# Fitting a minibinder to an archaeal cupin

A proline sits in a surface loop of our target, a cupin type-2 domain-containing protein from Archaea. Its ring forms part of a hydrophobic patch bordered by charged side chains, and the starting design, a 64-residue minibinder, lays its second helix across it.

Target sequence: MFRPVLFMEPKSMLEIGEGLKEPFSPFEVCTLDDYHIIVVRFEGSYRRHRHNRDEFFYVLKGTLEIEMELEGGPEKRVLKEGQCAVVRKGVVHRTSSPDGAIIALAEHRAISYEFL

Starting binder: VKKKKTKRERLEELAKEIERELKPLAKKAGVKFNVSFEDEDPRQLLFYLRRFGFRVRAKLEEMR

Predicted complex (target, then binder):
């Protein structure tokens, strides 16, 4: 049984993320048309991959490192609390957080993954 | 139950269970299922599988 949700009750993405007991256990906070917002705790690194669509990152707590393979060569960005970035479709990237982070992701619900 | 499983072993078992449940749904949804992770931290595999589950659900909803 499914009914459209006309209104989402306000939520704290930070509180949701702080309540997650394990890293890499993504919680879908909400959907927005064909997109969704996910909160996840991140520790260590995640394998190199790319998507068929753009991926938005926002750091709720801690720091996130994004290594990207760009046309001009490899580049690395460090996102601190309150910072955001977009990794464009087709860009091979790797994320890591040696000290841990709580991040929010926004992406198309049917986004694909190609691991390298 | 006398023998205690390691955290890694428990996570690997969970991943296999999720994969088994998702395979038929993924096939019905017309999405490719690729879970070949070489000697990776099982937490990374679980991250992929759980997000893949969101994708499968999204595709099945489109079909209704």
């Amino acid at each position: 049984m499914f009914r459209p949700v006309l209104f989402m009750e306000p939520k704290s993405m930070l509180e949701i993320g702080e309540g997650l007991k394990e890293p890499f256990s993504p919680f879908e906070v909400c959907t927005l048309d064909d997109y969704h917002i996910i909160v996840v705790r991140f520790e260590g690194s995640y394998r190199r991959h790319r998507h068929n669509r753009d991926e938005f990152f926002y750091v709720l707590k801690g720091t996130l490192e994004i290594e990207m393979e760009l046309e001009g060569g490899p580049e690395k960005r460090v996102l601190k609390e309150g910072q955001c970035a977009v990794v464009r479709k087709g860009v091979v990237h790797r994320t890591s957080s040696p000290d841990g982070a709580i991040i929010a992701l926004a992406e198309h619900r049917a986004i694909s993954y190609e691991f390298l | 139950v006398k023998k205690k499983k390691t955290k890694r072993e428990r996570l690997e078992e969970l991943a296999k269970e999720i994969e088994r449940e998702l395979k038929p749904l993924a096939k019905k949804a017309g999405v490719k299922f690729n879970v070949s992770f070489e000697d990776e931290d099982p937490r990374q595999l679980l991250f992929y599988l759980r997000r893949f589950g969101f994708r499968v659900r999204a595709k099945l909803e489109e079909m209704r």

Nothing here was measured: every structure and outcome comes from a structure prediction model. Each round edits the parent sequence, meaning the best design so far.

## The helix over the target's Pro26

Round 1: what does Arg50→Tyr + Arg51→Met do to the binder?

Prediction: affinity increases. Tyr50 keeps the old contacts with target Ser25 and Pro26. Met51 gives up salt bridges to target Glu55 and Glu107 and a hydrogen bond to Tyr113, but stays against Pro26 and Tyr113 and reaches Ile38. This patch may prefer uncharged partners, though neither edit is tested alone. Both enter the parent sequence.

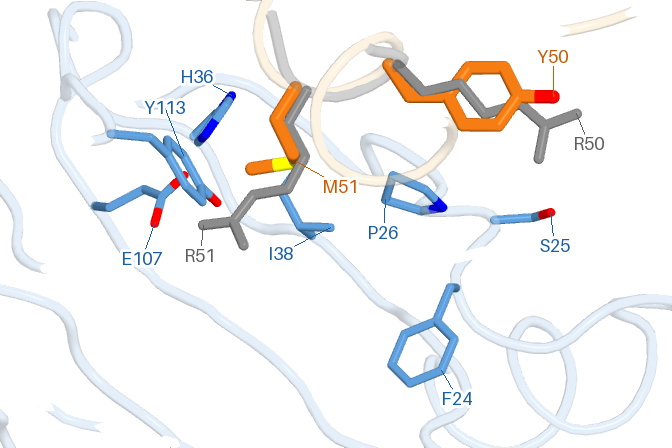
Arg50→Tyr + Arg51→Met near target Pro26, Ile38 and Tyr113, with old side chains gray, new ones orange and target residues blue. Only one of the repeated predictions is pictured each time, with dashes for its possible hydrogen bonds; the text follows the consensus of the predictions, so the two can differ.

## The start of the helix and its neighbors

Round 2: how does Arg43→His + Gln44→Ile + Arg55→Phe fare?

Prediction: affinity decreases. His43 trades a salt bridge with target Glu43 for a hydrogen bond to Glu22, while Phe55 stays against target Ala110. Ile44 lacks the amide with which glutamine bonds to the target backbone at Ser45 and Arg47, a plausible source of the loss.

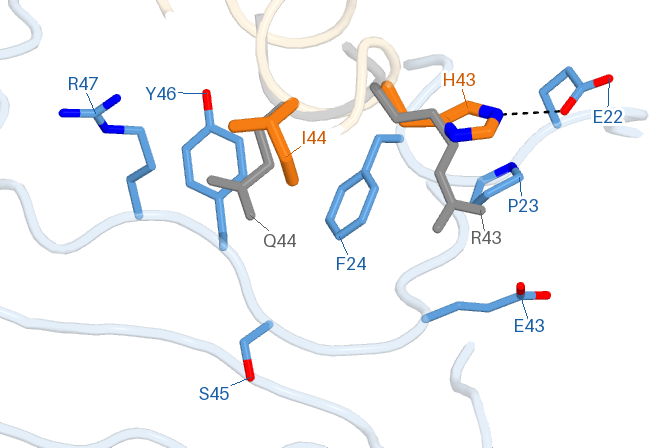
Arg43→His + Gln44→Ile beside target Glu22, Phe24, Ser45 and Arg47.

Round 3: what about Asp41→Asn + Arg43→His + Tyr48→Asp?

Prediction: modelled affinity falls steeply. The binder can no longer be placed reliably, so its new contacts are unknown. In the parent sequence, Asp41 has no steady partner, Arg43 touches target Pro23, Phe24 and Glu43, and Tyr48 lies against target Tyr113 and Phe115. Replacing that ring with a charge may be costly.

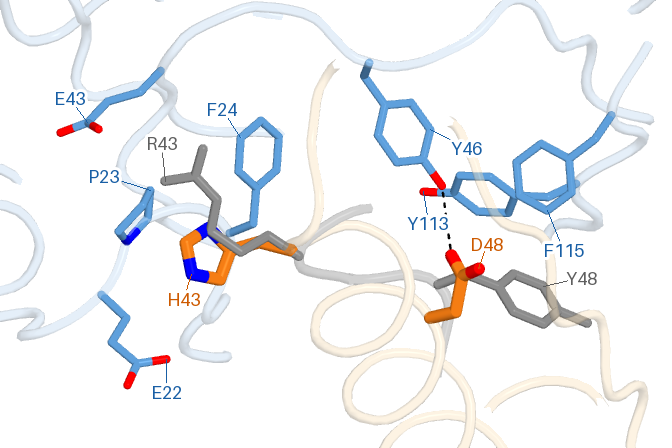
Arg43→His + Tyr48→Asp with target Phe24, Tyr113 and Phe115.

Round 4: what follows from Gln44→Tyr + Met51→Ile?

Prediction: the pair is expected to diminish binding greatly, and no dependable bound arrangement emerges. Tyrosine may not reproduce glutamine's hydrogen bonds to the target backbone, and branched isoleucine may fit between target Pro26 and Tyr113 less easily than flexible methionine. Either could be responsible.

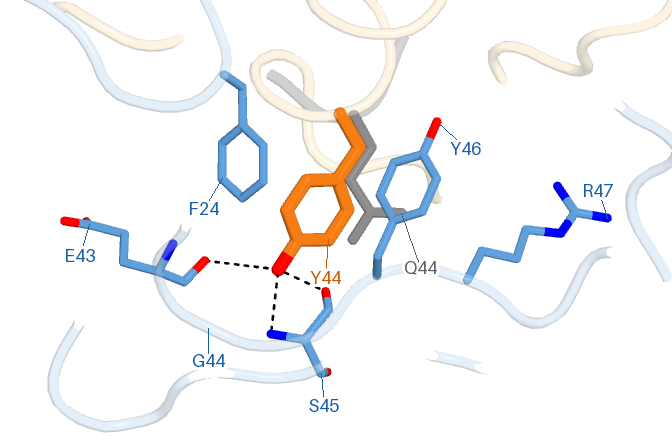
Gln44→Tyr next to target Ser45, Tyr46 and Arg47.

Round 5: what does Arg43→His do alone?

Prediction: computed affinity increases, and His43 joins the parent sequence. It rests on target Pro23 and Phe24 as arginine did, exchanging the salt bridge to Glu43 for a hydrogen bond to Glu22. Binder Met51 slips off target Ile38. A compact polar ring seems to suit this loop, which points to the other edits as the trouble in rounds 2 and 3.

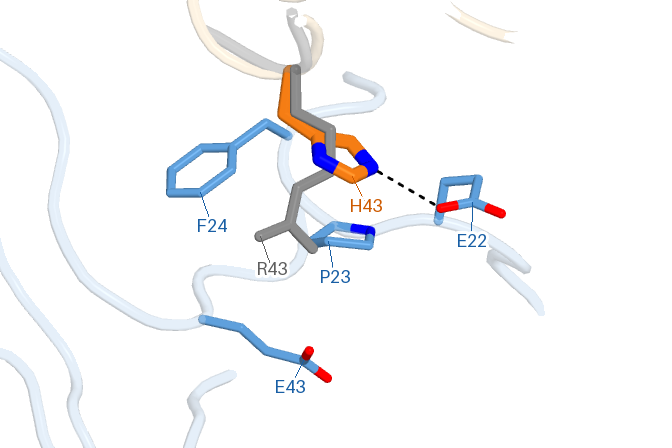
Arg43→His among target Glu22, Pro23, Phe24 and Glu43.

## The aromatic face of the helix

Round 6: where does Tyr48→Asp + Arg55→Phe lead?

Prediction: affinity decreases sharply. Asp48 gains a hydrogen bond to target Tyr46 and a salt bridge to Arg47, but leaves Tyr113. The binder's loop residues Val35 and Phe37 also lose hold of target Phe115. Phe55 keeps target Ala110 but not Ser112. The new polar bonds apparently cannot repay the lost packing.

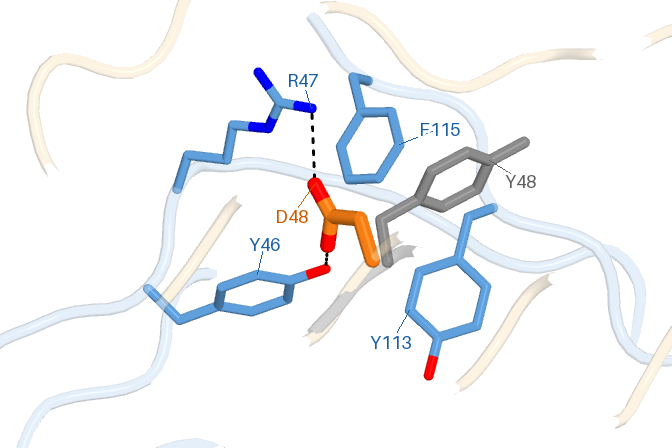
Tyr48→Asp facing target Tyr46, Arg47, Tyr113 and Phe115.

Round 7: how does the binder respond to Gln44→Ile + Phe47→Tyr + Phe54→Val?

Prediction: a large drop in affinity. Ile44 forfeits the hydrogen bonds to the target backbone, while Tyr47 retains most of the old ring's contacts. The smaller Val54 touches target His36 and Arg109 but no longer covers Pro26, Glu28 or Ile38. Binder positions 44 and 54 are thus the likelier causes.

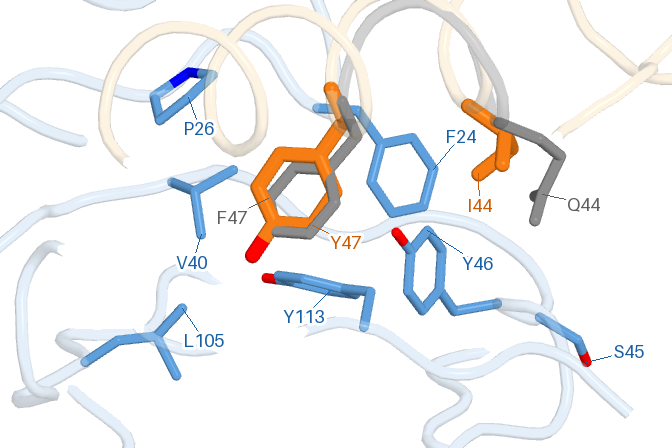
Gln44→Ile + Phe47→Tyr near target Phe24, Val40 and Tyr46.

Round 8: what comes of Phe47→Tyr + Arg55→Phe?

Prediction: affinity is about unchanged, and the parent sequence stays. Tyr47 still meets target Phe24, Pro26, Val40 and Tyr46, though not Tyr113. Phe55 keeps target Ala110 and loses Ser112. Both edits look tolerable, unless their effects cancel.

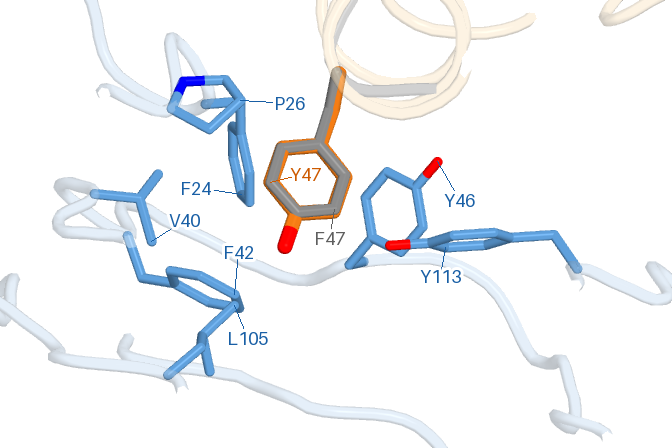
Phe47→Tyr amid target Phe24, Pro26, Val40 and Tyr46.

Round 9: and Tyr48→Asp + Met51→Arg + Phe54→Val?

Prediction: together they are expected to diminish binding. Arg51 recovers its salt bridges to target Glu55 and Glu107, but Asp48 leaves target Tyr113, and neither Arg51 nor Val54 reaches target Pro26. The binder shifts, and its Gln44 loses part of its hydrogen bonding to the target backbone.

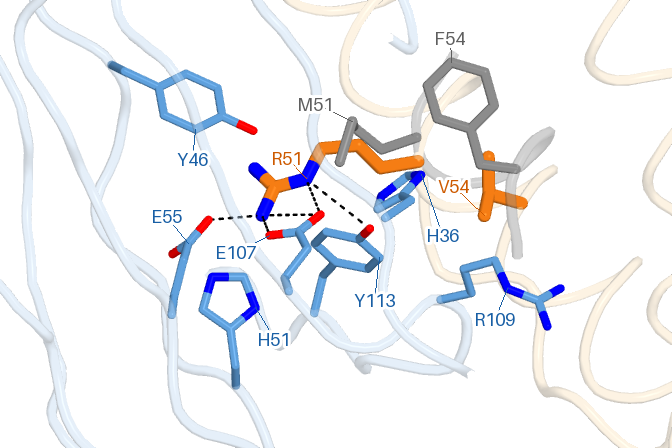
Met51→Arg + Phe54→Val with target His36, Glu55, Glu107 and Tyr113.

Round 10: what is the effect of Tyr48→Asp by itself?

Prediction: modelled affinity decreases greatly. Aspartate again bonds to target Tyr46 and Arg47 while losing Tyr113. Farther off, binder Val35 parts from target Phe115, and binder His43 from target Glu22. The target's Tyr113 and Phe115 probably need a broad surface to lie against, which a short carboxylate cannot offer.

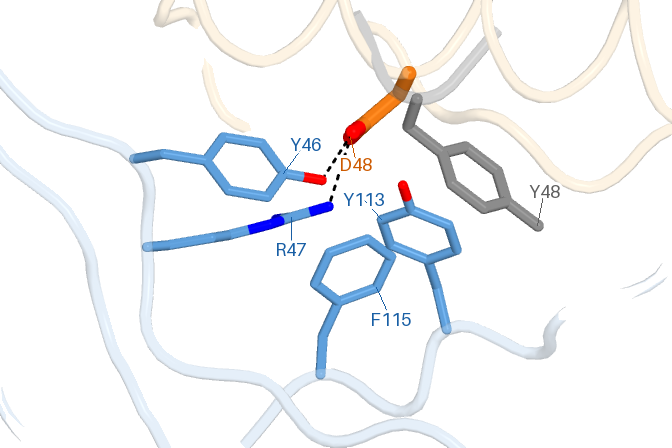
Tyr48→Asp beside target Tyr46, Arg47, Tyr113 and Phe115.

Round 11: how does Phe47→Met compare?

Prediction: affinity holds roughly level, so the edit is not kept. Methionine reaches target Phe24, Pro26 and Tyr46 but misses Val40 and Tyr113. A flexible hydrophobic chain can apparently stand in for the ring here.

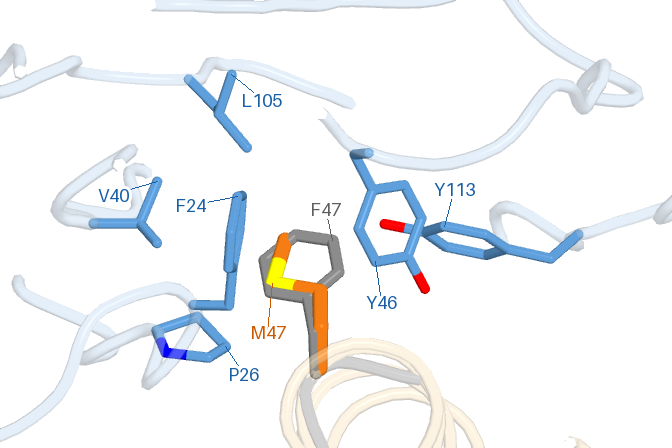
Phe47→Met near target Phe24, Pro26, Val40 and Tyr46.

Round 12: what happens with Phe37→Ile + Phe54→Asn?

Prediction: much lower affinity, with the binder's placement left uncertain. The pair removes rings at opposite ends of the interface: Phe37 from target Arg47 and Phe115, and Phe54 from target Pro26, Glu28, His36 and Ile38. Their shares of the loss cannot be separated.

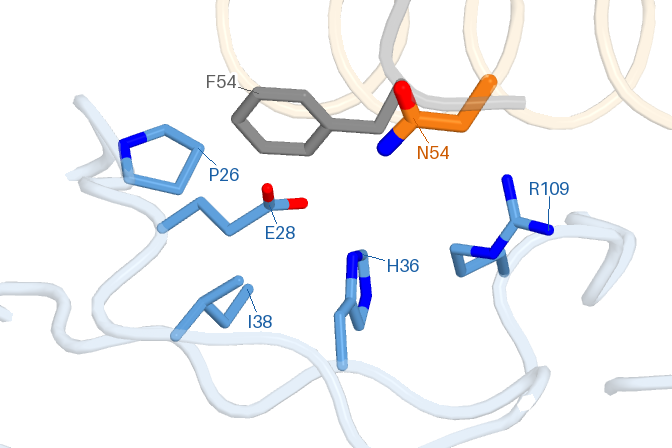
Phe54→Asn with target Pro26, Glu28, His36 and Ile38.

Round 13: what does Phe54→Val do on its own?

Prediction: computed affinity falls steeply. Valine keeps target His36 and picks up Arg109, but abandons Pro26, Glu28 and Ile38. Binder Met51 also comes off target Pro26. Being hydrophobic seems insufficient without the ring's reach. Curiously, this edit and Tyr48→Asp each cost more alone than they do combined with Met51→Arg in round 9, which the contacts do not clearly explain.

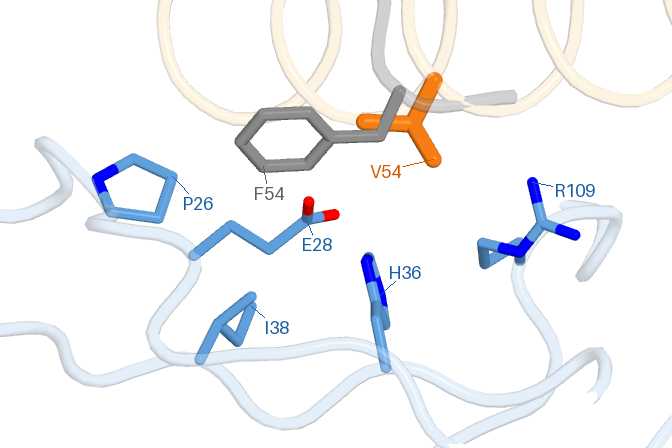
Phe54→Val beside target Pro26, His36, Ile38 and Arg109.

Round 14: how about Phe47→Glu?

Prediction: affinity decreases. Glutamate hydrogen-bonds to target Tyr46 and Tyr113 and touches the same residues that methionine did. Since methionine is tolerated, the likely penalty is putting a charge in hydrophobic surroundings. Binder Glu40 also loses a salt bridge to target Arg47.

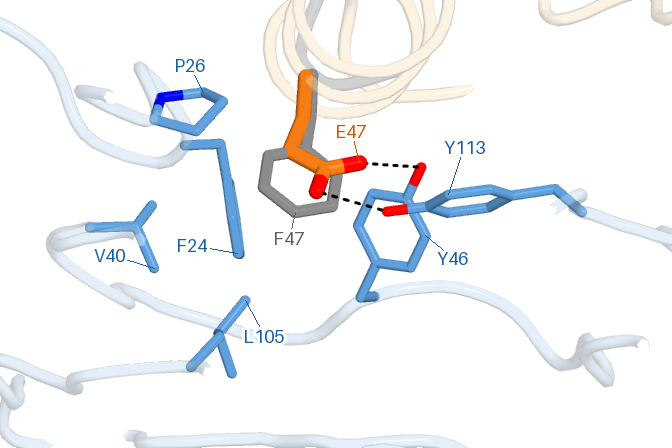
Phe47→Glu among target Phe24, Pro26, Tyr46 and Tyr113.

## The binder's loop and the length of the helix

Round 15: what results from Val35→Trp + Phe47→Tyr + Lys59→Glu?

Prediction: the combination is expected to boost binding, and all three edits enter the parent sequence. Trp35 spans target Arg47 and Phe115, where valine met only Phe115, and neighboring binder Asn34 gains a hydrogen bond to the backbone of target Tyr113. Tyr47 preserves the old ring's contacts, and Glu59, like lysine, only grazes target Ala110. The contacts suggest tryptophan's broad ring helps, but no round isolates it.

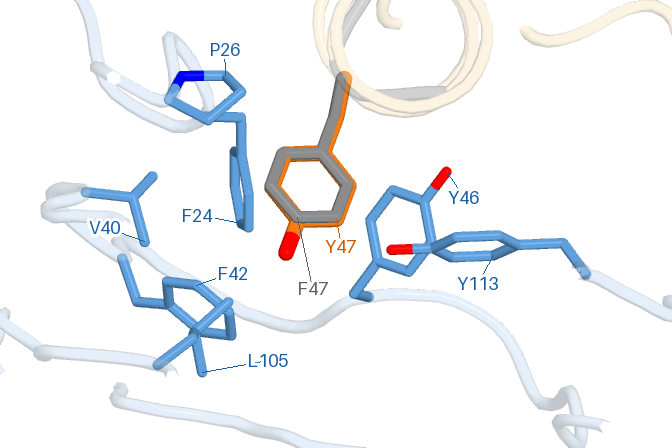
Phe47→Tyr with target Phe24, Pro26, Val40, Tyr46 and Tyr113.

Round 16: where does Trp35→Val + His43→Gly + Phe54→Arg take the design?

Prediction: affinity decreases sharply, and the model settles on no trustworthy complex. Valine shrinks the side chain facing target Arg47, glycine removes the one bonded to target Glu22 and may loosen the helix, and arginine brings a charge to the position facing target Pro26 and Ile38. Any of these could contribute.

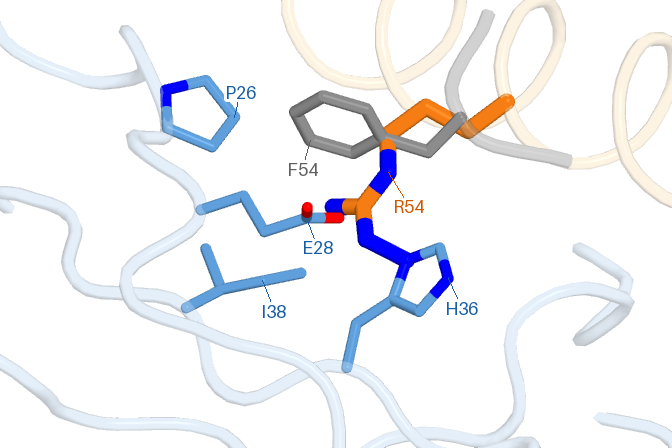
Phe54→Arg near target Pro26, Glu28, His36 and Ile38.

Round 17: what does Phe37→Ile + Tyr50→Leu bring?

Prediction: these edits are expected to diminish binding greatly. Ile37 finds no lasting partner where phenylalanine lay against target Arg47 and Phe115. Leu50 holds target Pro26 but loses Ser25. Flat rings may cover these surfaces better than branched chains, although the pair does not reveal which position matters more.

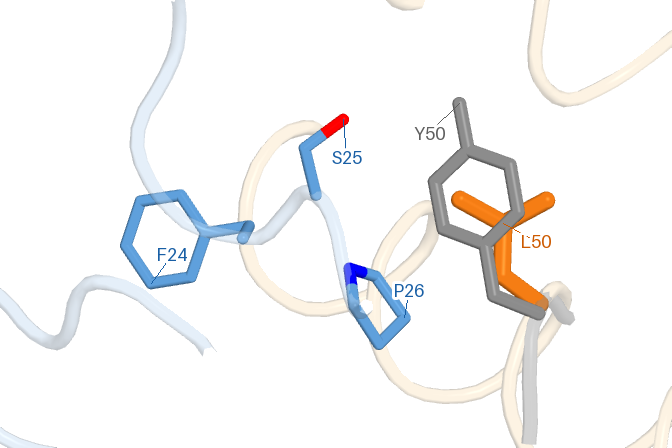
Tyr50→Leu alongside target Phe24, Ser25 and Pro26.

Round 18: how does Glu59→Gln fare?

Prediction: essentially no change in affinity, so Glu59 stays. Glutamate only brushes target Ala110 and glutamine makes no steady contact, suggesting that charge matters little at this edge.

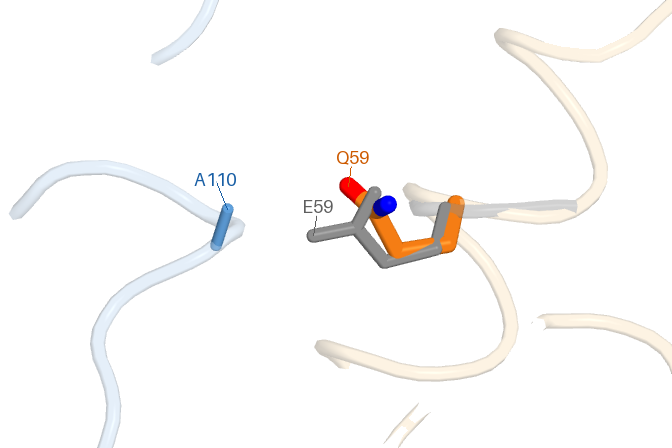
Glu59→Gln near target Ala110.

## The whole interface

The best design is the one from round 15, with predicted affinity far above that of the start. It carries Val35→Trp + Arg43→His + Phe47→Tyr + Arg50→Tyr + Arg51→Met + Lys59→Glu.

Final binder: VKKKKTKRERLEELAKEIERELKPLAKKAGVKFNWSFEDEDPHQLLYYLYMFGFRVRAELEEMR

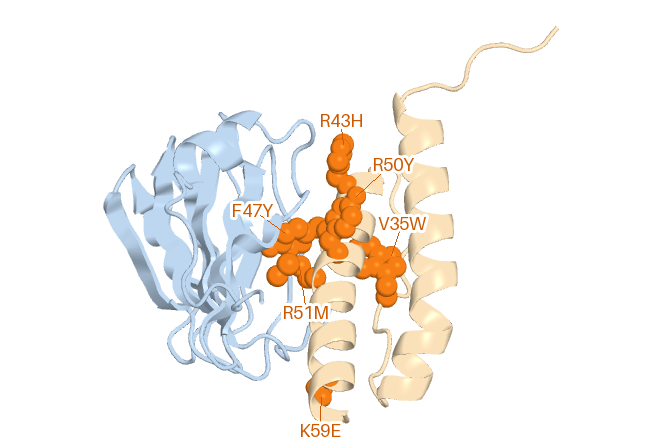
The final complex, with the target pale blue, the binder pale orange and side chains that differ from the start as orange spheres.

The predictions favor a helix that covers the target's Pro26 patch with large, uncharged side chains. The clearest cases are binder Phe54, over target Pro26, His36 and Ile38, and binder Tyr48, against target Tyr113 and Phe115. Binder position 47 is more forgiving, accepting phenylalanine, tyrosine or methionine, while Tyr50 and Met51 are favored as a pair over arginines.

Around that center, the predictions favor histidine at binder position 43, beside target Glu22, and aromatic rings at binder positions 35 and 37, against target Arg47 and Phe115. They also support keeping binder Gln44 for its hydrogen bonds to the target backbone. The evidence for positions 35, 37 and 44 comes only from combined edits.

The changes to avoid in the binder are an acidic residue at 47 or 48 and a small side chain at 54. On this surface, new salt bridges and hydrogen bonds are not predicted to make up for lost packing at the center.